# An antibody Fv against the BRD2 bromodomain

The starting design is an antibody Fv that sits across a bromodomain of human bromodomain-containing protein 2 (BRD2), touching it with both chains. All structures and binding effects here come from computer modelling rather than measurement.

Target sequence: RVTNQLQYLHKVVMKALWKHQFAWPFRQPVDAVKLGLPDYHKIIKQPMDMGTIKRRLENNYYWAASECMQDFNTMFTNCYIYNKPTDDIVLMAQTLEKIFLQKVASM

Starting design: VH: QVQLVQSGAEVKKPGASVKVSCKAFGYIETGFAMHWVRQAPGQGLEWVGWINPYEGKTNYAQKFQGRVTMTRDTSISTAYMELSRLRSDDTAVYYCARRQELYTGLAIWGQGTMVTVSS VL: DIQMTQSPSSVSASVGDRVTIACRASESIRYYLNWYQQRPGKAPQLLIYAASRLQSGVPSRFSGSGSGTDFTLTINSLQPEDFATYYCQQSYSYPLTFGGGTKLEIK

Numbering is sequential along each chain, and residues without a heavy-chain or light-chain label belong to the target. Heavy-chain Leu102 lies against Trp24, Pro25 and Ile89, while heavy-chain Tyr103 meets Leu35, Leu37 and Asn83. Salt bridges join heavy-chain Arg99 to Asp88 and light-chain Arg30 to Asp39. Each mutant is built from the incumbent, the leading design at that point, and compared with it.

## Around target Gln21, Leu91 and Asp39

Is the mutant with heavy-chain Thr30Pro and Asn52Leu worse at binding than the incumbent?

No, they are predicted to be comparable, so the starting design stays. Proline gives up threonine's hydrogen bond to Gln21 but still touches that residue and keeps the backbone hydrogen bond to Trp24. Leucine rests against Leu91, as asparagine does.

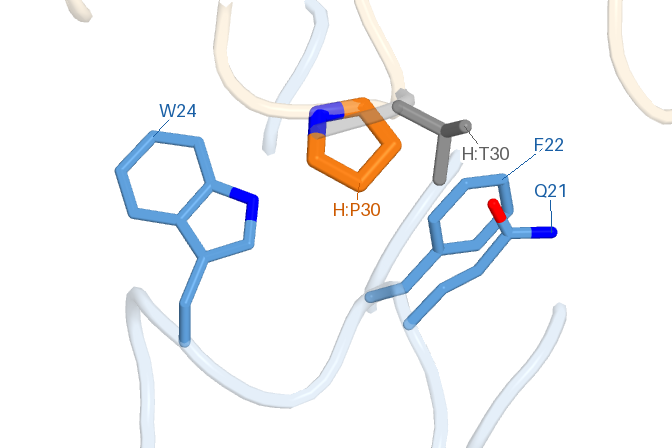
Heavy-chain Thr30Pro is shown with the old side chain gray, the new one orange, and target Gln21, Phe22 and Trp24 blue. Only one of the repeated predictions is pictured each time, with dashes for its possible hydrogen bonds; a bond that most other predictions lack is treated as absent in the text.

How do heavy-chain Ala33Ile and light-chain Arg30Ser change affinity for the target?

They leave predicted affinity about unchanged, and neither is kept. Isoleucine trades alanine's backbone hydrogen bond to Asp88 for contact with Phe22, Asp88 and Leu91, while serine loses the Asp39 salt bridge. The effects may cancel, or both may be small.

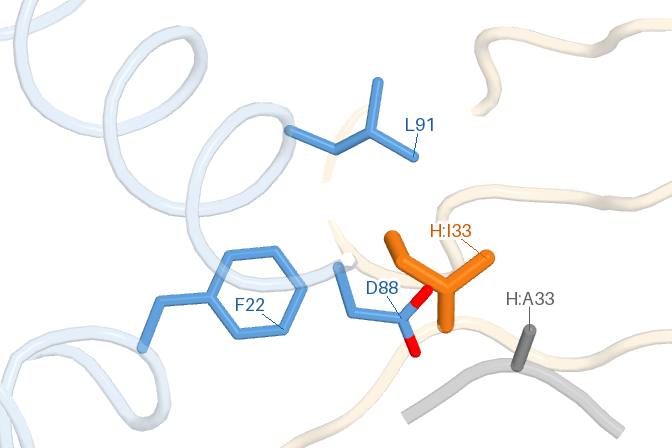
Heavy-chain Ala33Ile is shown with target Phe22, Asp88 and Leu91.

Do light-chain Arg30Lys and Ser93Tyr make the association less stable?

No, modelled stability is about the same, and the incumbent stays. Lysine preserves the positive charge and the bridge to Asp39. Serine only grazes Lys84 and Thr86, and the larger tyrosine finds no lasting partner.

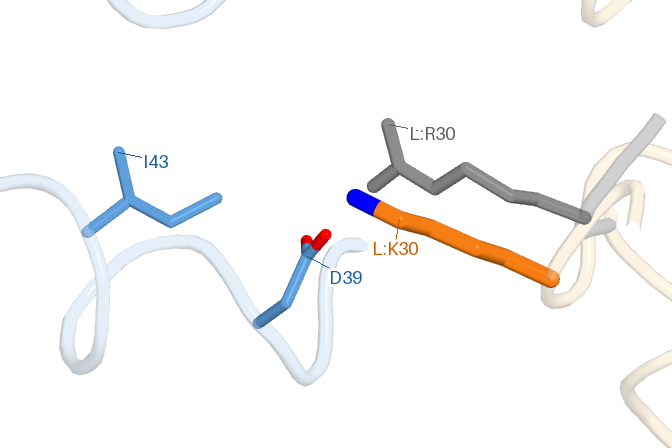
Light-chain Arg30Lys is shown with target Asp39 and Ile43.

## Target Val33 to Asp39 and Tyr82 to Thr95

Do heavy-chain Glu55Leu and Tyr103Met raise, lower or preserve binding?

They lower predicted binding and are dropped. Leucine exchanges glutamate's hydrogen bond to Thr95 for nonpolar contact with Phe22 and Leu91. Methionine still reaches Leu37 but loses tyrosine's contact with Leu35 and its hydrogen bond to Asn83. Either swap could account for the decline.

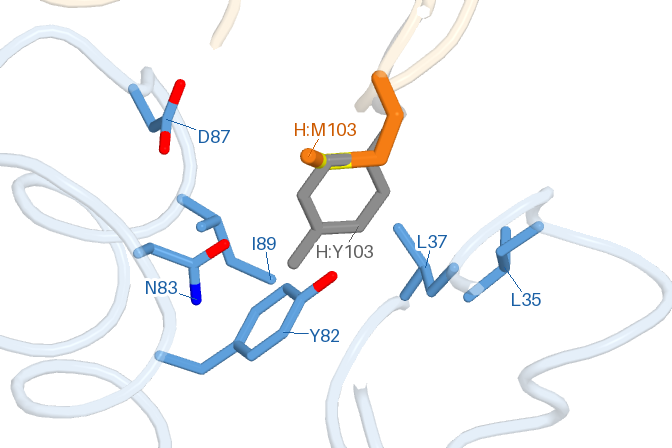
Heavy-chain Tyr103Met is shown with target Leu35, Leu37 and Asn83.

Does the mutant with light-chain Tyr31Leu and Arg53His bind worse than the incumbent?

No, their computed binding is comparable, and neither swap is kept. Leucine retains contact with Pro38 but cannot make tyrosine's hydrogen bonds to Asp39 and Tyr82. Histidine stays against Gly36 without arginine's bonds to the Val33 and Lys34 backbone. A new hydrogen bond from light-chain Tyr32 to target Tyr82 may compensate.

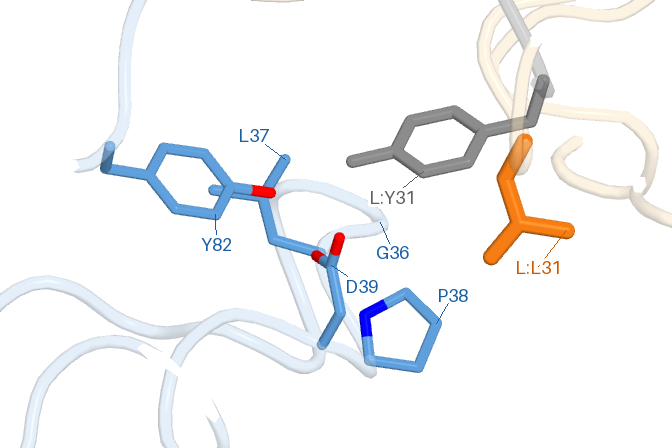
Light-chain Tyr31Leu is shown with target Pro38, Asp39 and Tyr82.

How does heavy-chain Arg99Lys change affinity?

Affinity is expected to stay much the same, so arginine remains. Lysine forms the same salt bridge with Asp88, suggesting that either positive side chain suits this spot.

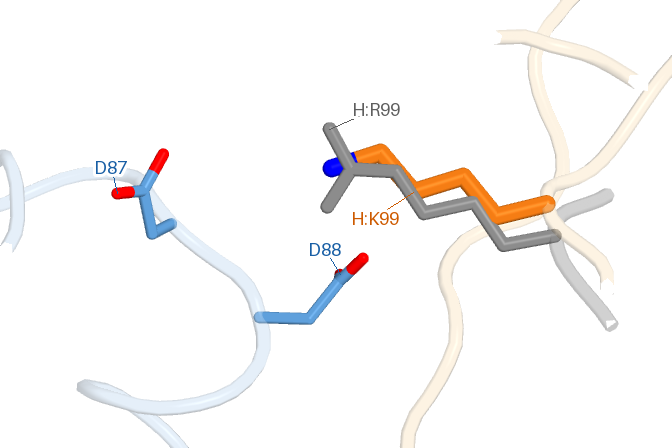
Heavy-chain Arg99Lys is shown with target Asp87 and Asp88.

Does light-chain Arg53Tyr make the association less stable?

Yes, the modelled association weakens, and the swap is discarded. Tyrosine keeps the Gly36 contact but loses the hydrogen bonds to the Val33 and Lys34 backbone. The histidine mutant loses those too without a decline, so the contacts alone do not explain this result.

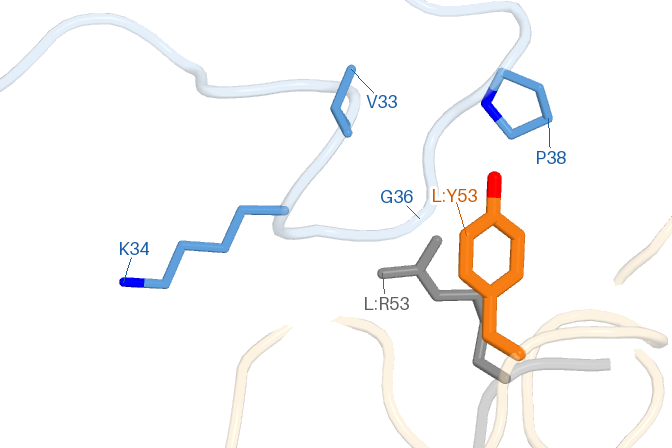
Light-chain Arg53Tyr is shown with target Val33, Lys34 and Gly36.

Is binding raised, lowered or preserved by heavy-chain Arg99Tyr with light-chain Tyr32Trp?

It is predicted to be preserved, and the incumbent stays. The new tyrosine only brushes Asp88, so that salt bridge disappears. Tryptophan gives up the old ring's contact with Lys84 and merely skims Leu37 and Tyr82. Neither lost interaction appears essential.

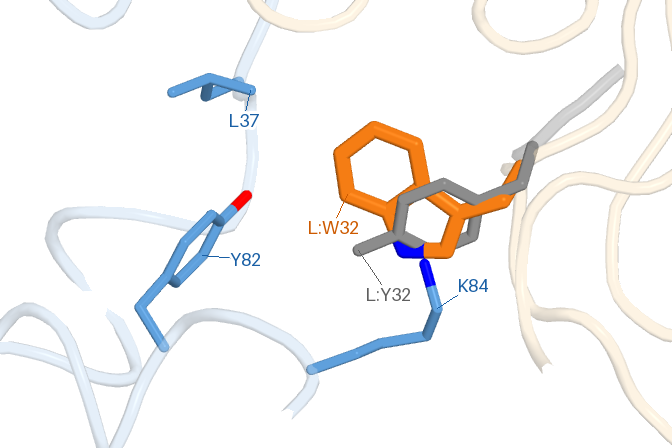
Light-chain Tyr32Trp is shown with target Leu37, Tyr82 and Lys84.

Is the heavy-chain Tyr103Pro mutant worse at binding than the incumbent?

Yes, it is predicted to be far worse and is rejected. The mutant cannot be placed reliably on the target, so its contacts are unknown. Proline lacks the ring and hydroxyl with which tyrosine can engage Leu35, Leu37 and Asn83, and its constrained backbone may also distort the loop.

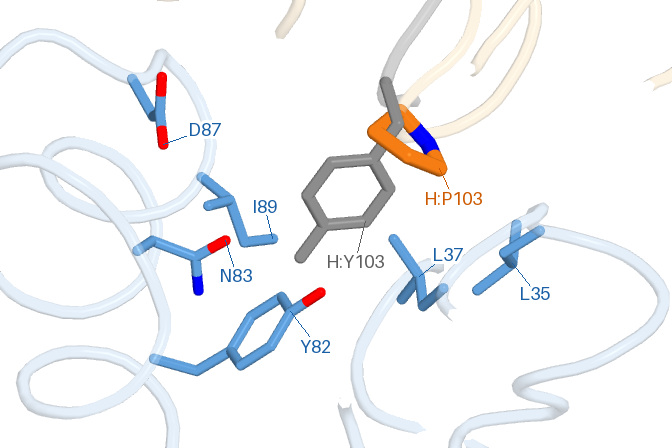
Heavy-chain Tyr103Pro is shown with target Leu35, Leu37 and Asn83.

## Around target Trp24 and Lys84

What do heavy-chain Leu102Ile and light-chain Tyr92Asp do to affinity?

They lower predicted affinity, and neither is kept. Isoleucine touches Trp24, Pro25 and Ile89 just as leucine does, and aspartate adds a salt bridge and a backbone hydrogen bond to the existing Lys84 contact. However, heavy-chain Phe32 and Ala33 lose hold of target Asp88, and light-chain Arg30 comes close to the like-charged target Lys84. These shifts may outweigh the new bonds, though neither swap can be singled out.

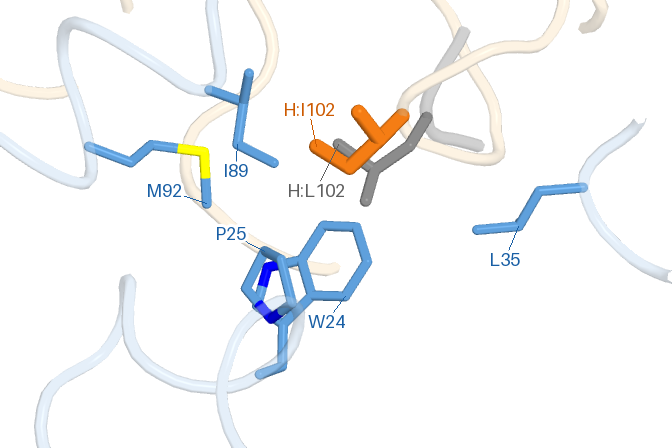
Heavy-chain Leu102Ile is shown with target Trp24, Pro25 and Ile89.

Do heavy-chain Arg99Tyr and light-chain Tyr32Gln destabilize the association?

No, computed stability is about the same, and the incumbent holds. The Asp88 bridge is again lost, glutamine scarcely reaches Lys84, and light-chain Tyr31 loses its hydrogen bonds to target Asp39 and Tyr82. These polar links seem dispensable here.

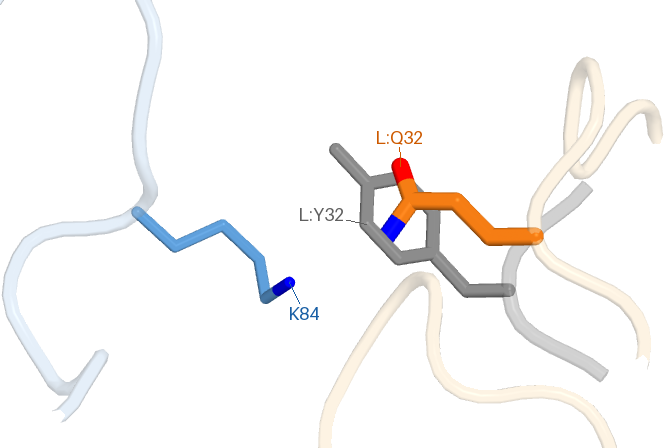
Light-chain Tyr32Gln is shown with target Lys84.

Do heavy-chain Thr30Pro and Phe32Leu raise, lower or preserve binding?

They raise predicted binding slightly, and this mutant becomes the incumbent. Proline loses the hydrogen bond to Gln21 but stays against Gln21 and Phe22, with its backbone still bonded to Trp24. Leucine keeps phenylalanine's contacts with Trp24 and Asp88, though not Met92. Elsewhere, light-chain Tyr32 gains a hydrogen bond to target Tyr82. Proline may steady the loop, but the contacts offer no clear cause.

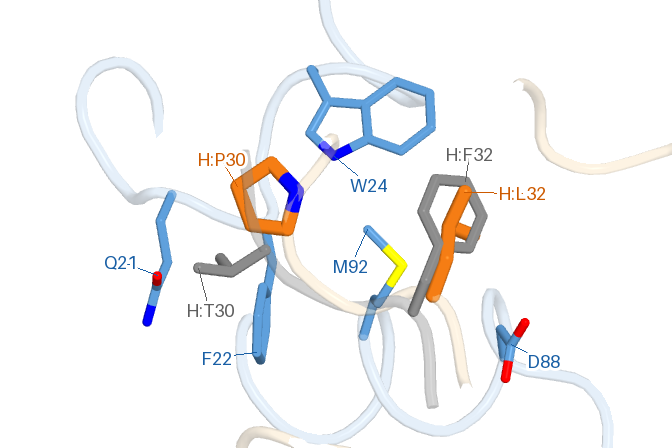
Heavy-chain Thr30Pro and Phe32Leu are shown with target Gln21, Phe22, Trp24, Asp88 and Met92.

## Around target Thr86 and Gly36

Does the light-chain Tyr94Leu mutant bind worse than the new incumbent?

No, the two are predicted to be comparable, and tyrosine stays. Both side chains lie against Thr86, so this contact does not seem to require an aromatic ring.

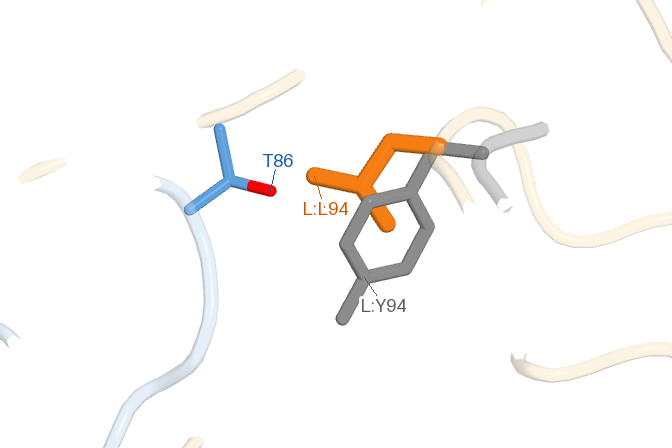
Light-chain Tyr94Leu is shown with target Thr86.

How does light-chain Arg53Leu change affinity?

It leaves modelled affinity about unchanged and is not kept. Leucine holds the Gly36 contact and loses arginine's hydrogen bond to the Val33 backbone, while light-chain Tyr49 gains one to the backbone of target Lys34. With leucine and histidine both tolerated, tyrosine's penalty at this position may reflect its bulk or shape.

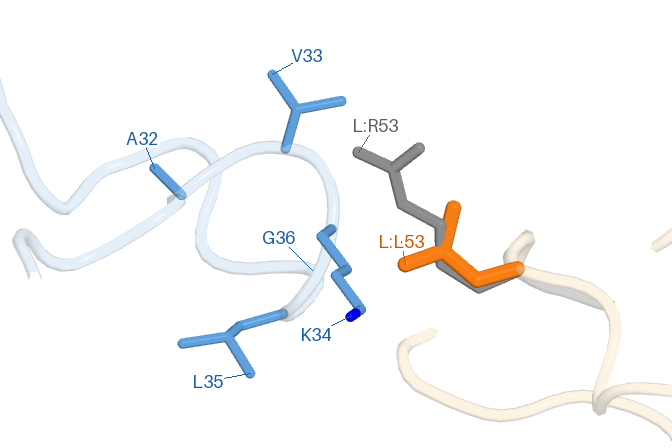
Light-chain Arg53Leu is shown with target Val33, Lys34 and Gly36.

## The CDR-H1 and CDR-L1 loops

Does reverting with heavy-chain Leu32Phe make the association less stable?

No, predicted stability is about the same, so leucine remains. Either residue touches Trp24 and Asp88. This hints that the earlier slight gain owes more to heavy-chain Pro30, although that proline brings no gain when paired with heavy-chain Asn52Leu.

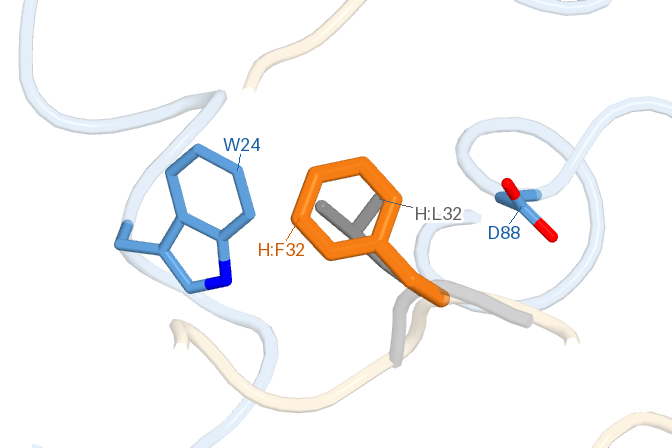
Heavy-chain Leu32Phe is shown with target Trp24 and Asp88.

Does light-chain Tyr32Arg raise, lower or preserve binding?

It raises predicted binding and is carried forward. Tyrosine's hydrogen bond to Tyr82 gives way to a salt bridge with Asp87, and heavy-chain Tyr103 gains contact with target Tyr82. The earlier paired mutants with tryptophan or glutamine here bring no gain, so the advantage plausibly comes from a positive charge on a side chain long enough to reach Asp87.

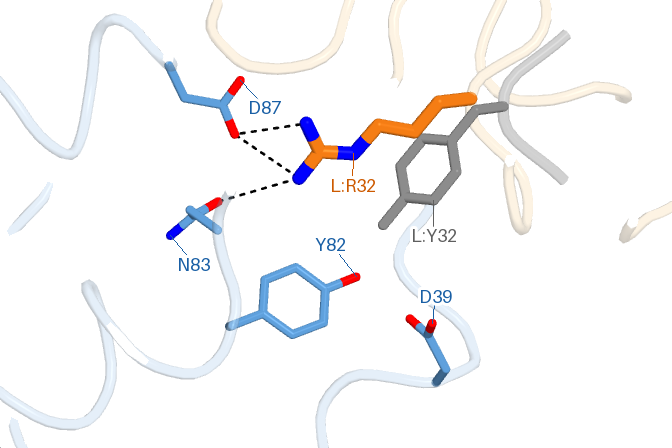
Light-chain Tyr32Arg is shown with target Tyr82, Asn83 and Asp87.

Is the mutant with heavy-chain Glu29Leu and Ala33Leu worse at binding than the incumbent?

No, it is predicted to be better, and both swaps are kept. Heavy-chain Leu29 takes glutamate's place against target Trp24, offering the ring a nonpolar neighbour. Heavy-chain Leu33 leans on target Asp88 in place of alanine's backbone hydrogen bond. Better packing may explain the gain, but neither swap is tested alone.

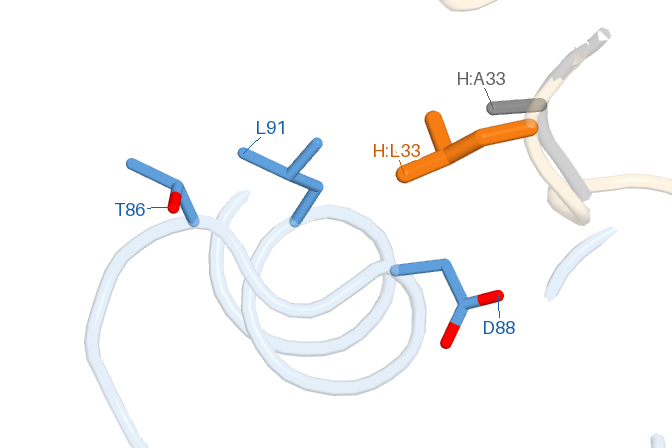
Heavy-chain Ala33Leu is shown with target Thr86, Asp88 and Leu91.

## The whole interface

The best design overall carries heavy-chain Glu29Leu, Thr30Pro, Phe32Leu and Ala33Leu, plus light-chain Tyr32Arg. Its predicted binding is far better than the starting design's, and its interface is modelled with confidence.

Final design: VH: QVQLVQSGAEVKKPGASVKVSCKAFGYILPGLLMHWVRQAPGQGLEWVGWINPYEGKTNYAQKFQGRVTMTRDTSISTAYMELSRLRSDDTAVYYCARRQELYTGLAIWGQGTMVTVSS VL: DIQMTQSPSSVSASVGDRVTIACRASESIRYRLNWYQQRPGKAPQLLIYAASRLQSGVPSRFSGSGSGTDFTLTINSLQPEDFATYYCQQSYSYPLTFGGGTKLEIK

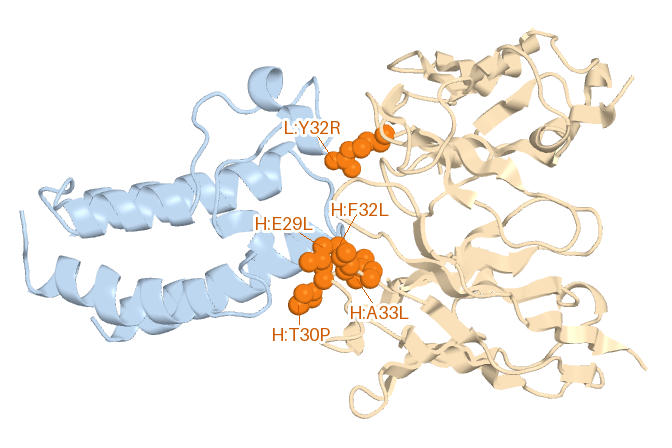
The final complex is shown with the target pale blue, the binder pale orange, and side chains that differ from the start as orange spheres.

The predictions favor keeping heavy-chain Tyr103, which sits among target Leu35, Leu37, Tyr82 and Ile89 and hydrogen-bonds to Asn83. Next to it, heavy-chain Leu102 supplies a nonpolar partner for target Trp24, Pro25 and Ile89. The predictions also favor nonpolar residues, as a group, at heavy-chain positions 29, 30, 32 and 33, facing target Gln21, Phe22, Trp24 and Asp88, with leucine or phenylalanine serving at 32. At light-chain position 32 they favor arginine, which in the final model pairs with target Asp87 and hydrogen-bonds to Asn83.

Other contacts look more flexible: mutants lacking the salt bridge of heavy-chain Arg99 or light-chain Arg30 hold their ground, and leucine is tolerated at light-chain positions 53 and 94. The predictions argue most strongly against proline at heavy-chain position 103. They also disfavor tyrosine at light-chain position 53, heavy-chain Glu55Leu combined with Tyr103Met, and heavy-chain Leu102Ile combined with light-chain Tyr92Asp.